# Reading a nanobody interface on a head-tail adaptor protein

The surface this nanobody covers combines exposed strands, a short helical stretch and several loops, with hydrophobic side chains lying among charged ones. It belongs to a head-tail adaptor protein from Pseudomonadota, and the sequence shown may be just one domain. Every structure and every effect on binding described here is computed by a predictive model, not measured.

Target: MASKLPADGELNRRINLRLRTDVPNASMGTDEVYSAGIWRWAKKEPIRSIAIRAGENTGEEPTDLFWVRWASGTKPDDITLAHVIDFGGHRFRVLDTIDVDDLHQFTRITAKDLGVIDVP

Starting nanobody: QVQLQESGGGLVQPGGSLRLSCAASGSVSTASRTGWYRQTPGNQRELVATILRYGFADYADSLKGRFTISRENAENTVYLQMNSLKPEDTAIYYCKYREKREGGPAKTYWGQGTQVTVSS

Structure prediction before any mutation:
């Protein structure tokens, strides 16, 4: 399992936290529109399969953990199920957020890798 | 609204085992985290274990290996298997249900608590 608090030097990945909005299109469907986002330094760790096996494996399980500073815009309740993380050409869907140890220092984000971001 | 029903607490000898249950009813969300916290007199509630609906579990470091959290296929019930119990595990154990939303802050519900006493 990941350590409780990352060391300062471990926030070495640059992520973009973006809000998805579904906008109606001309074909009676919707288009996904993503905000410009907020850029943050993060720690990123893949989730090991043993941790996932604590429940049922349905193919919808989370794939990665991200830690960011607990701050305006990145407190657990600032980040909703409508948010994604863009990192390394991949998009990750937010599944959960917590205040690590309730210390108001770091937010841990549990996310699922949706794959490579398609460019129109 | 969500209602939580806890069961399984009681008195047990050191080295013994107990299984706690938390059944959620009402408008239960698929985007939820359910878990167990414990509290001794004069102290704040501390994390024991939590589990996402998708199976990702978290444990307090000191309890890893002795306690196992699981979710049954019968929906909306979460279990805490507590093995090798020690007198320091004596506490009131609370079920916590937290659902993340597409908009606004997450909603949190607490059970009423169940007493676990480990004493010879």
């Amino acid at each position: 399992m990941a350590s409780k608090l990352p060391a300062d030097g471990e926030l070495n990945r640059r992520i973009n936290l973006r809000l998805r909005t579904d906008v109606p299109n001309a074909s009676m469907g919707t288009d996904e529109v993503y905000s410009a986002g907020i850029w943050r330094w993060a720690k990123k760790e893949p989730i090991r399969s043993i941790a996932i096996r604590a429940g049922e494996n349905t193919g919808e399980e989370p794939t990665d953990l991200f830690w960011v500073r607990w701050a305006s815009g990145t407190k657990p309740d600032d980040i909703t199920l409508a948010h994604v993380i863009d990192f390394g050409g991949h998009r990750f869907r937010v599944l959960d957020t917590i205040d690590v140890d309730d210390l108001h220092q770091f937010t841990r984000i549990t996310a699922k890798d949706l794959g490579v971001i398609d460019v129109p | 609204q969500v209602q939580l029903q806890e069961s399984g607490g009681g008195l047990v000898q050191p080295g013994g085992s107990l299984r706690l249950s938390c059944a959620a009813s009402g408008s239960v969300s698929t985007a939820s985290r359910t878990g167990w916290y414990r509290q001794t007199p004069g102290n704040q509630r501390e994390l024991v274990a939590t589990i996402l609906r998708y199976g990702f579990a978290d444990y307090a470091d000191s309890l890893k290996g002795r306690f196992t959290i699981s979710r049954e296929n019968a929906e909306n019930t979460v279990y805490l298997q507590m093995n090798s119990l020690k007198p320091e595990d004596t506490a009131i154990y609370y079920c916590k249900y937290r659902e993340k939303r597409e908009g606004g802050p997450a909603k949190t519900y607490w059970g009423q608590g169940t007493q676990v006493t480990v004493s010879s």

Residues are numbered sequentially along each chain, without an antibody numbering scheme. At the start, the binder's CDR1 sets Ala31 against target Leu81 and pairs Arg33 with target Asp96. CDR2 contributes hydrophobic packing and a salt bridge from Asp58 to target Arg108, while CDR3 follows the target from Pro76 to Leu81. Each variant is made from the best design so far and compared with it, and all substitutions are in the binder.

## CDR2 and the surface around Asp96

Q: What happens when CDR2 receives I51L and Y54K?

A: The variant ranks far worse and is set aside. Binder Ile51 has no regular contact with the target, whereas Tyr54 rests against target Glu60 and Leu95. No reliable pose emerges, so the new contacts are unknown. Lysine may suit this partly hydrophobic spot poorly, or leucine may disturb the loop's support.

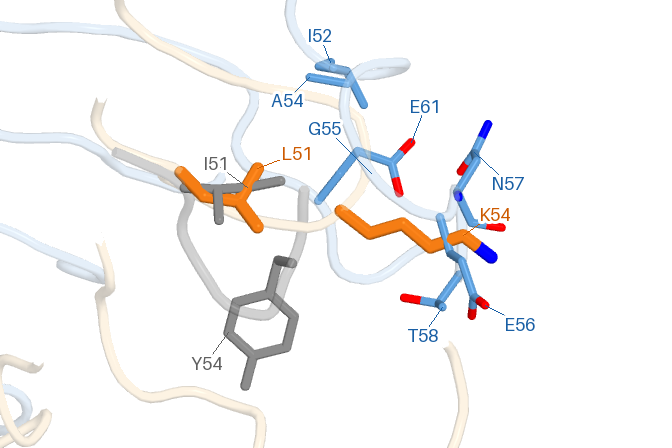
Y54K and I51L are laid onto the earlier design's pose near target Ile52, Glu56 and Glu61, with old side chains gray, new ones orange and target residues blue. The close-ups each come from a single predicted structure, whose polar contacts are dashed; the text follows the consensus of the predictions, so the two can differ.

Q: How does I51L fare alongside R33Q in CDR1?

A: Predicted binding weakens sharply, and the model cannot place the binder with confidence. Glutamine lacks the charge for Arg33's salt bridge to target Asp96, which may matter more than relieving repulsion from nearby target Arg108. Since both variants so far contain I51L, it could also be responsible.

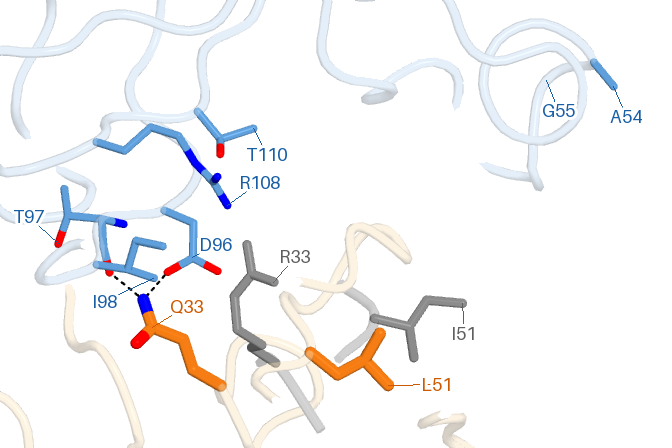
R33Q and I51L are shown with target Asp96, Ile98 and Arg108.

Q: What follows from combining R33N with D58Q?

A: The modelled interface deteriorates severely, leaving no dependable pose. Binder Arg33 and Asp58 complement target Asp96 and Arg108, respectively, and neutral amides can reproduce neither salt bridge. Lost charge pairing is a plausible cause, though the share of each substitution is unknown.

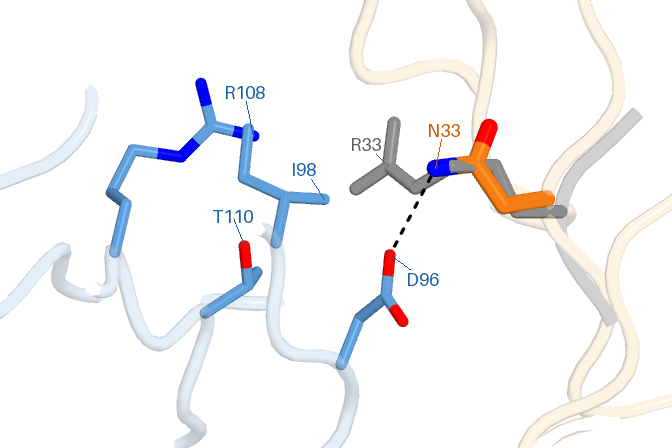
R33N is shown beside target Asp96, Ile98, Arg108 and Thr110.

Q: Consider A57M in CDR2 with P105N in CDR3. How do they compare?

A: This variant ranks far worse, and its placement is uncertain. Binder Ala57 makes no lasting target contact, while Pro105 lies against target Asp77. Methionine adds bulk and removing proline loosens a backbone, so either might alter a loop's shape.

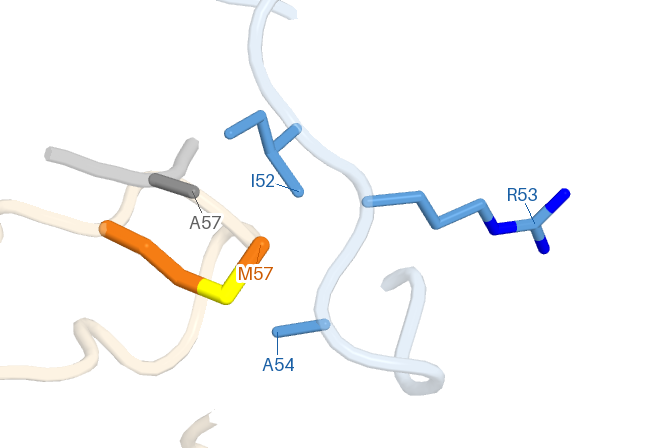
A57M is shown near target Ile52, Arg53 and Ala54.

Q: What do Y54V and F56L do in CDR2?

A: The modelled interface improves, and both substitutions are carried forward. Binder Tyr54 gives up target Glu60 and Leu95 as valine settles against Ile50 and Pro62. Binder Phe56 contacts target Ile47, Leu65 and Arg108, whereas its leucine replacement meets Ile50. Binder Leu52 also loses target Thr110. Compact aliphatic groups may fit this hydrophobic patch better than rings, but the credit belongs to the pair.

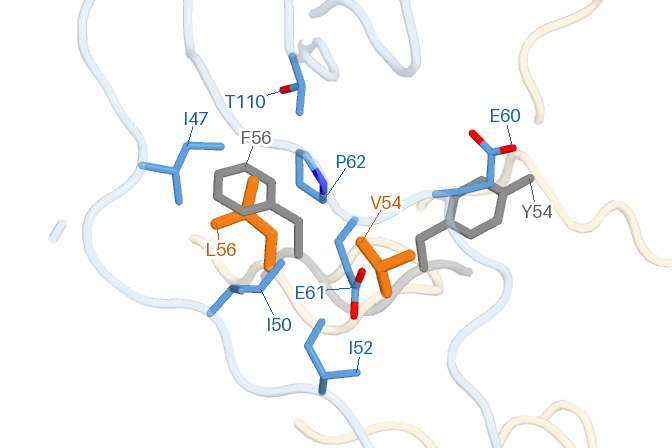
Y54V and F56L are shown with target Ile47, Ile50, Glu60 and Pro62.

## The centre and its flanks

Q: What is the effect of K100M in CDR3?

A: It is predicted to strengthen binding and joins the best design so far. Binder Lys100 hydrogen-bonds to target Thr97 and the backbone of Pro76 and Ile79, while packing against Thr80, Leu81, Asp96 and Thr97. Methionine keeps the packing without those bonds. Binder Arg98 now bonds to Thr97 and the Pro76 backbone, although binder Ala106 loses its backbone bond to target Asp77. The site seems to favor a slender, flexible chain with no charge to bury.

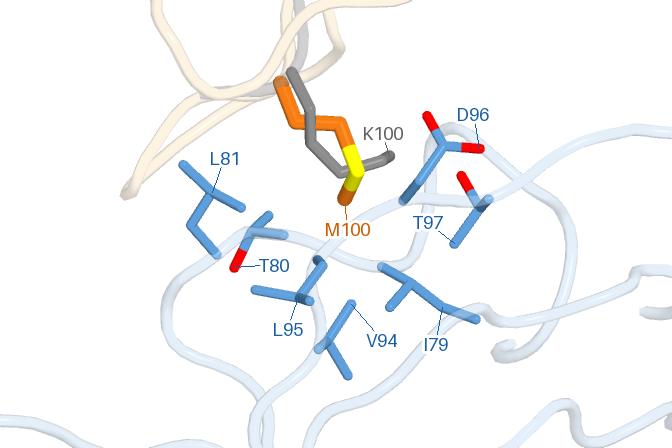
K100M is shown among target Thr80, Leu81, Asp96 and Thr97.

Q: Where do D58E in CDR2 and G104R in CDR3 leave the design?

A: Computed binding is essentially unchanged, so neither is adopted here. Glutamate preserves the salt bridge to target Arg108, and binder residue 104 only grazes target Thr80 before and after. Binder Arg98 gains a salt bridge to target Asp96 but loses its bond to Pro76. Binder Val54 leaves target Pro62, and binder Tyr37 loses a hydrogen bond to target Asp102.

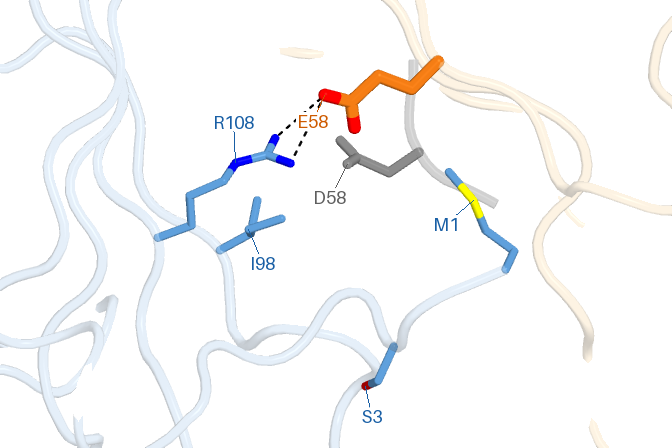
D58E is shown with target Met1, Ile98 and Arg108.

Q: How does the design respond to V54N and A106Y?

A: Computed binding drops steeply, and no trustworthy pose remains. Asparagine puts a polar amide where binder Val54 meets the nonpolar target residues Ile50 and Pro62. In CDR3, tyrosine replaces an alanine that just brushes target Asp77. A polarity mismatch, added bulk or both could be at work.

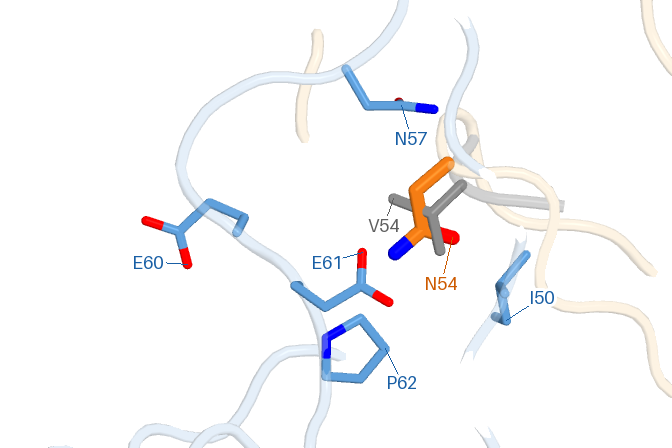
V54N is shown near target Ile50, Glu60 and Pro62.

Q: What if G104R is paired with R53Y in CDR2?

A: The variant is predicted to bind more tightly, and both substitutions are kept. Binder Arg53 forms a salt bridge with target Glu56, yet tyrosine has no consistent partner, and Arg104 only skims target Thr80. The backbone bond to Thr80 passes from binder Glu102 to Gly103. Glu102 also leaves target Leu81 and approaches the like charge of Asp22, while binder Met100 loses target Thr97. These contacts do not explain the gain.

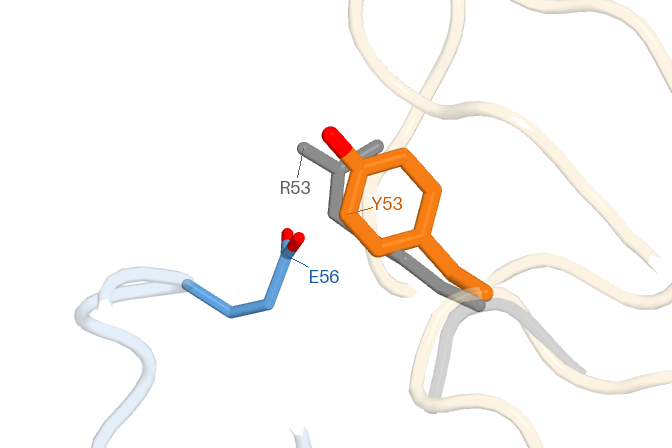
R53Y is shown with target Glu56.

Q: What comes of L52I and D58Y in CDR2?

A: The ranking stays about level, and the best design so far stands. Isoleucine keeps binder Leu52's contact with target Asp96 and adds Pro62. Tyrosine trades Asp58's salt bridge for packing on target Ile98 and Arg108, with hydrogen bonding to target Asp101. These contacts may compensate for the charge, suggesting that position 58 need not be acidic.

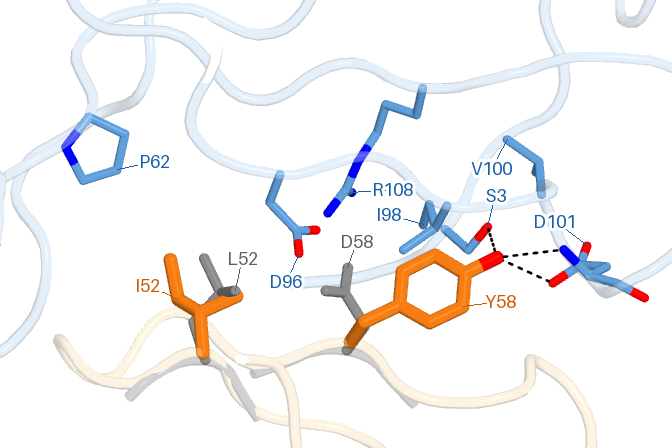
L52I and D58Y are shown with target Pro62, Asp96, Ile98, Asp101 and Arg108.

## Along the target from Pro76 to Leu81

Q: How do R104L and A106Y affect CDR3?

A: They are predicted to weaken binding. Leucine, like arginine, hardly reaches target Thr80, while tyrosine turns Ala106's glancing contact into packing on target Pro76 and Asp77. Binder Arg98 gains a salt bridge to target Asp96 but loses the one to Asp77, along with hydrogen bonds to the Pro76 backbone and Thr97. The ring may be displacing a more useful network, though R104L could contribute.

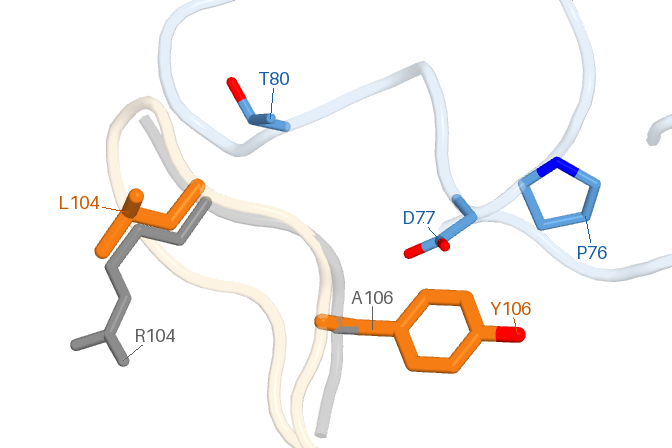
R104L and A106Y are shown with target Pro76, Asp77 and Thr80.

Q: What results from L52H in CDR2 and R98K in CDR3?

A: The modelled interface deteriorates greatly, and the pose moves. Histidine still contacts target Asp96. Lysine retains only the bond to the target's Thr97 backbone, losing Arg98's links to Pro76, Asp77 and the Thr97 side chain. Binder Leu56 and Glu102 also part from target Ile50 and Ala82, respectively. Arginine's branched tip probably bridges partners that lysine cannot, but histidine may share the blame.

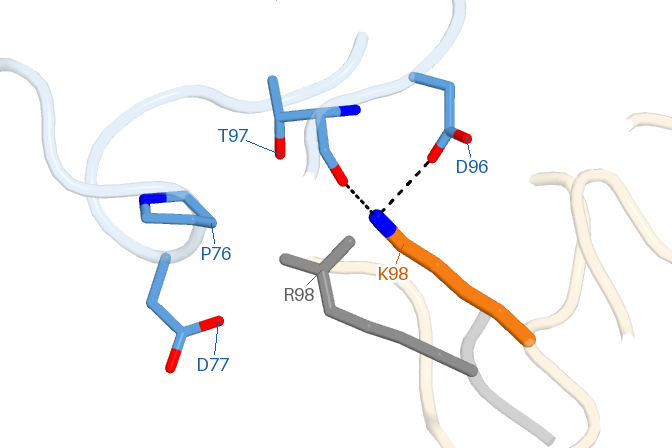
R98K is shown with target Pro76, Asp77, Asp96 and Thr97.

Q: What does M100Y do on its own?

A: It ranks far worse, with no convincing pose. Binder Met100 nestles against target Thr80, Leu81 and Asp96. Lysine and methionine are both accommodated there, so a broad, rigid ring is probably the wrong shape.

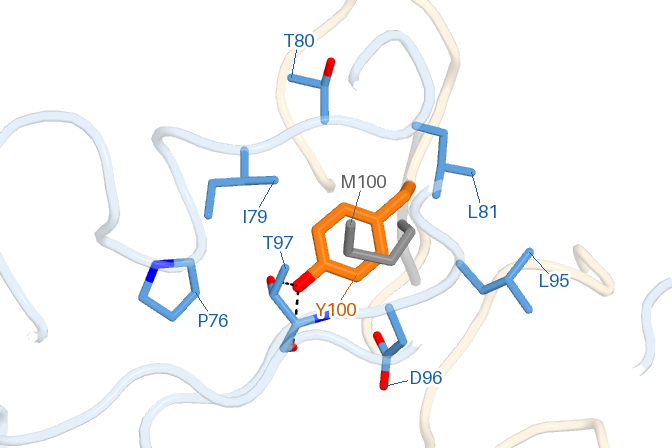
M100Y is shown among target Ile79, Thr80, Leu81 and Asp96.

Q: What about A31S in CDR1?

A: Predicted binding holds roughly steady, and alanine stays. Serine rests on target Leu81 just as alanine does, and binder Glu102 regains contact with that leucine. Either small side chain appears to fit.

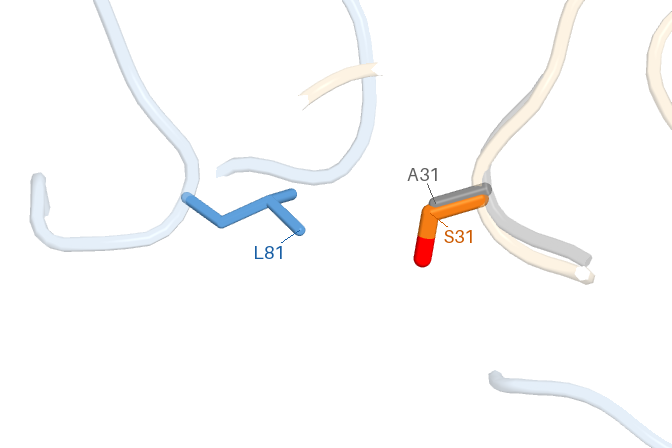
A31S is shown with target Leu81.

Q: How do G103K and R104K perform in CDR3?

A: The variant ranks about the same and is not retained. Binder Lys103 lacks glycine's backbone bond to target Thr80, and Lys104 remains peripheral. Binder Glu102 takes over the Thr80 bond and contacts target Leu81, while binder Leu56 loses target Ile50. The loop tip seems able to redistribute its contacts.

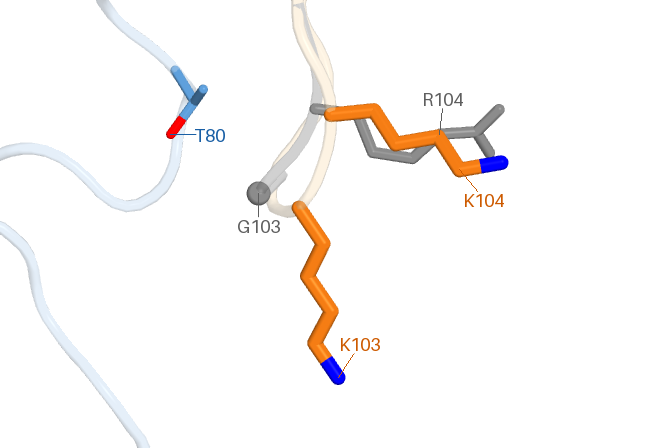
G103K and R104K are shown near target Thr80.

Q: What happens with D58E and R98H together?

A: Computed binding goes down. Glutamate keeps the salt bridge to target Arg108 and adds contact with Met1. The shorter, largely neutral histidine retains only Arg98's bond to the target's Thr97 backbone. Binder Gly103 loses its bond to target Thr80, and binder Arg33 is no longer close to target Arg108. Because D58E appears earlier in a variant with no net change, R98H is the likelier cause.

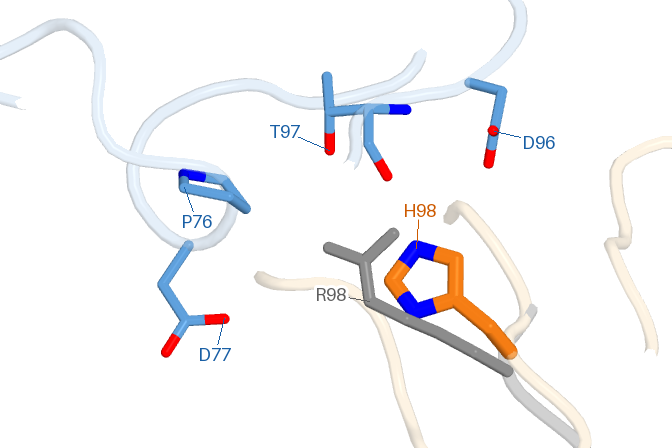
R98H is shown with target Pro76, Asp77, Asp96 and Thr97.

## The interface as a whole

The best design overall carries R53Y, Y54V, F56L, K100M and G104R. It ranks far better than the start, and its interface is predicted with confidence.

Final nanobody: QVQLQESGGGLVQPGGSLRLSCAASGSVSTASRTGWYRQTPGNQRELVATILYVGLADYADSLKGRFTISRENAENTVYLQMNSLKPEDTAIYYCKYREMREGRPAKTYWGQGTQVTVSS

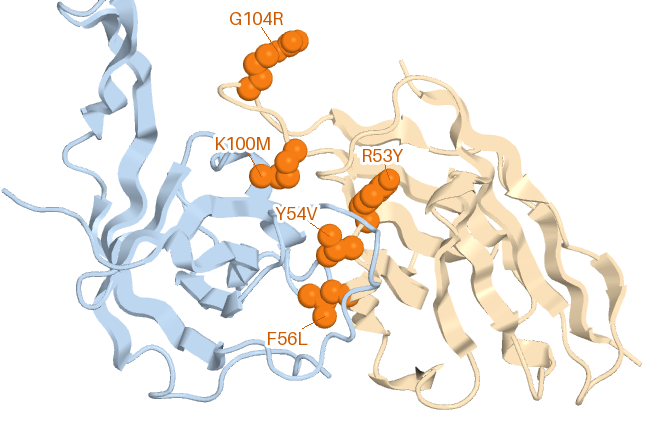
The final complex has the target in pale blue and the binder in pale orange, with side chains that differ from the start as orange spheres.

The predictions favor compact aliphatic residues at binder positions 54 and 56, facing target Ile47, Ile50 and Pro62, and a flexible, uncharged chain at 100 against Thr80, Leu81 and Asp96. They favor arginine at 98 to connect target Pro76, Asp77 and Thr97, and arginine at 33 opposite Asp96. Across from target Arg108, position 58 accepts an acid or, alongside L52I, tyrosine. Binder Arg101 pairs its backbone with target Leu81, and Glu102 forms a salt bridge with target Arg20. Position 31 accepts alanine or serine, and the CDR3 tip tolerates lysines.

The clearest thing to avoid is tyrosine at 100. Paired substitutions also caution against lysine or asparagine at 54, tyrosine at 106, leucine at 51, the combination of A57M and P105N, and replacing either of the arginines at 33 and 98.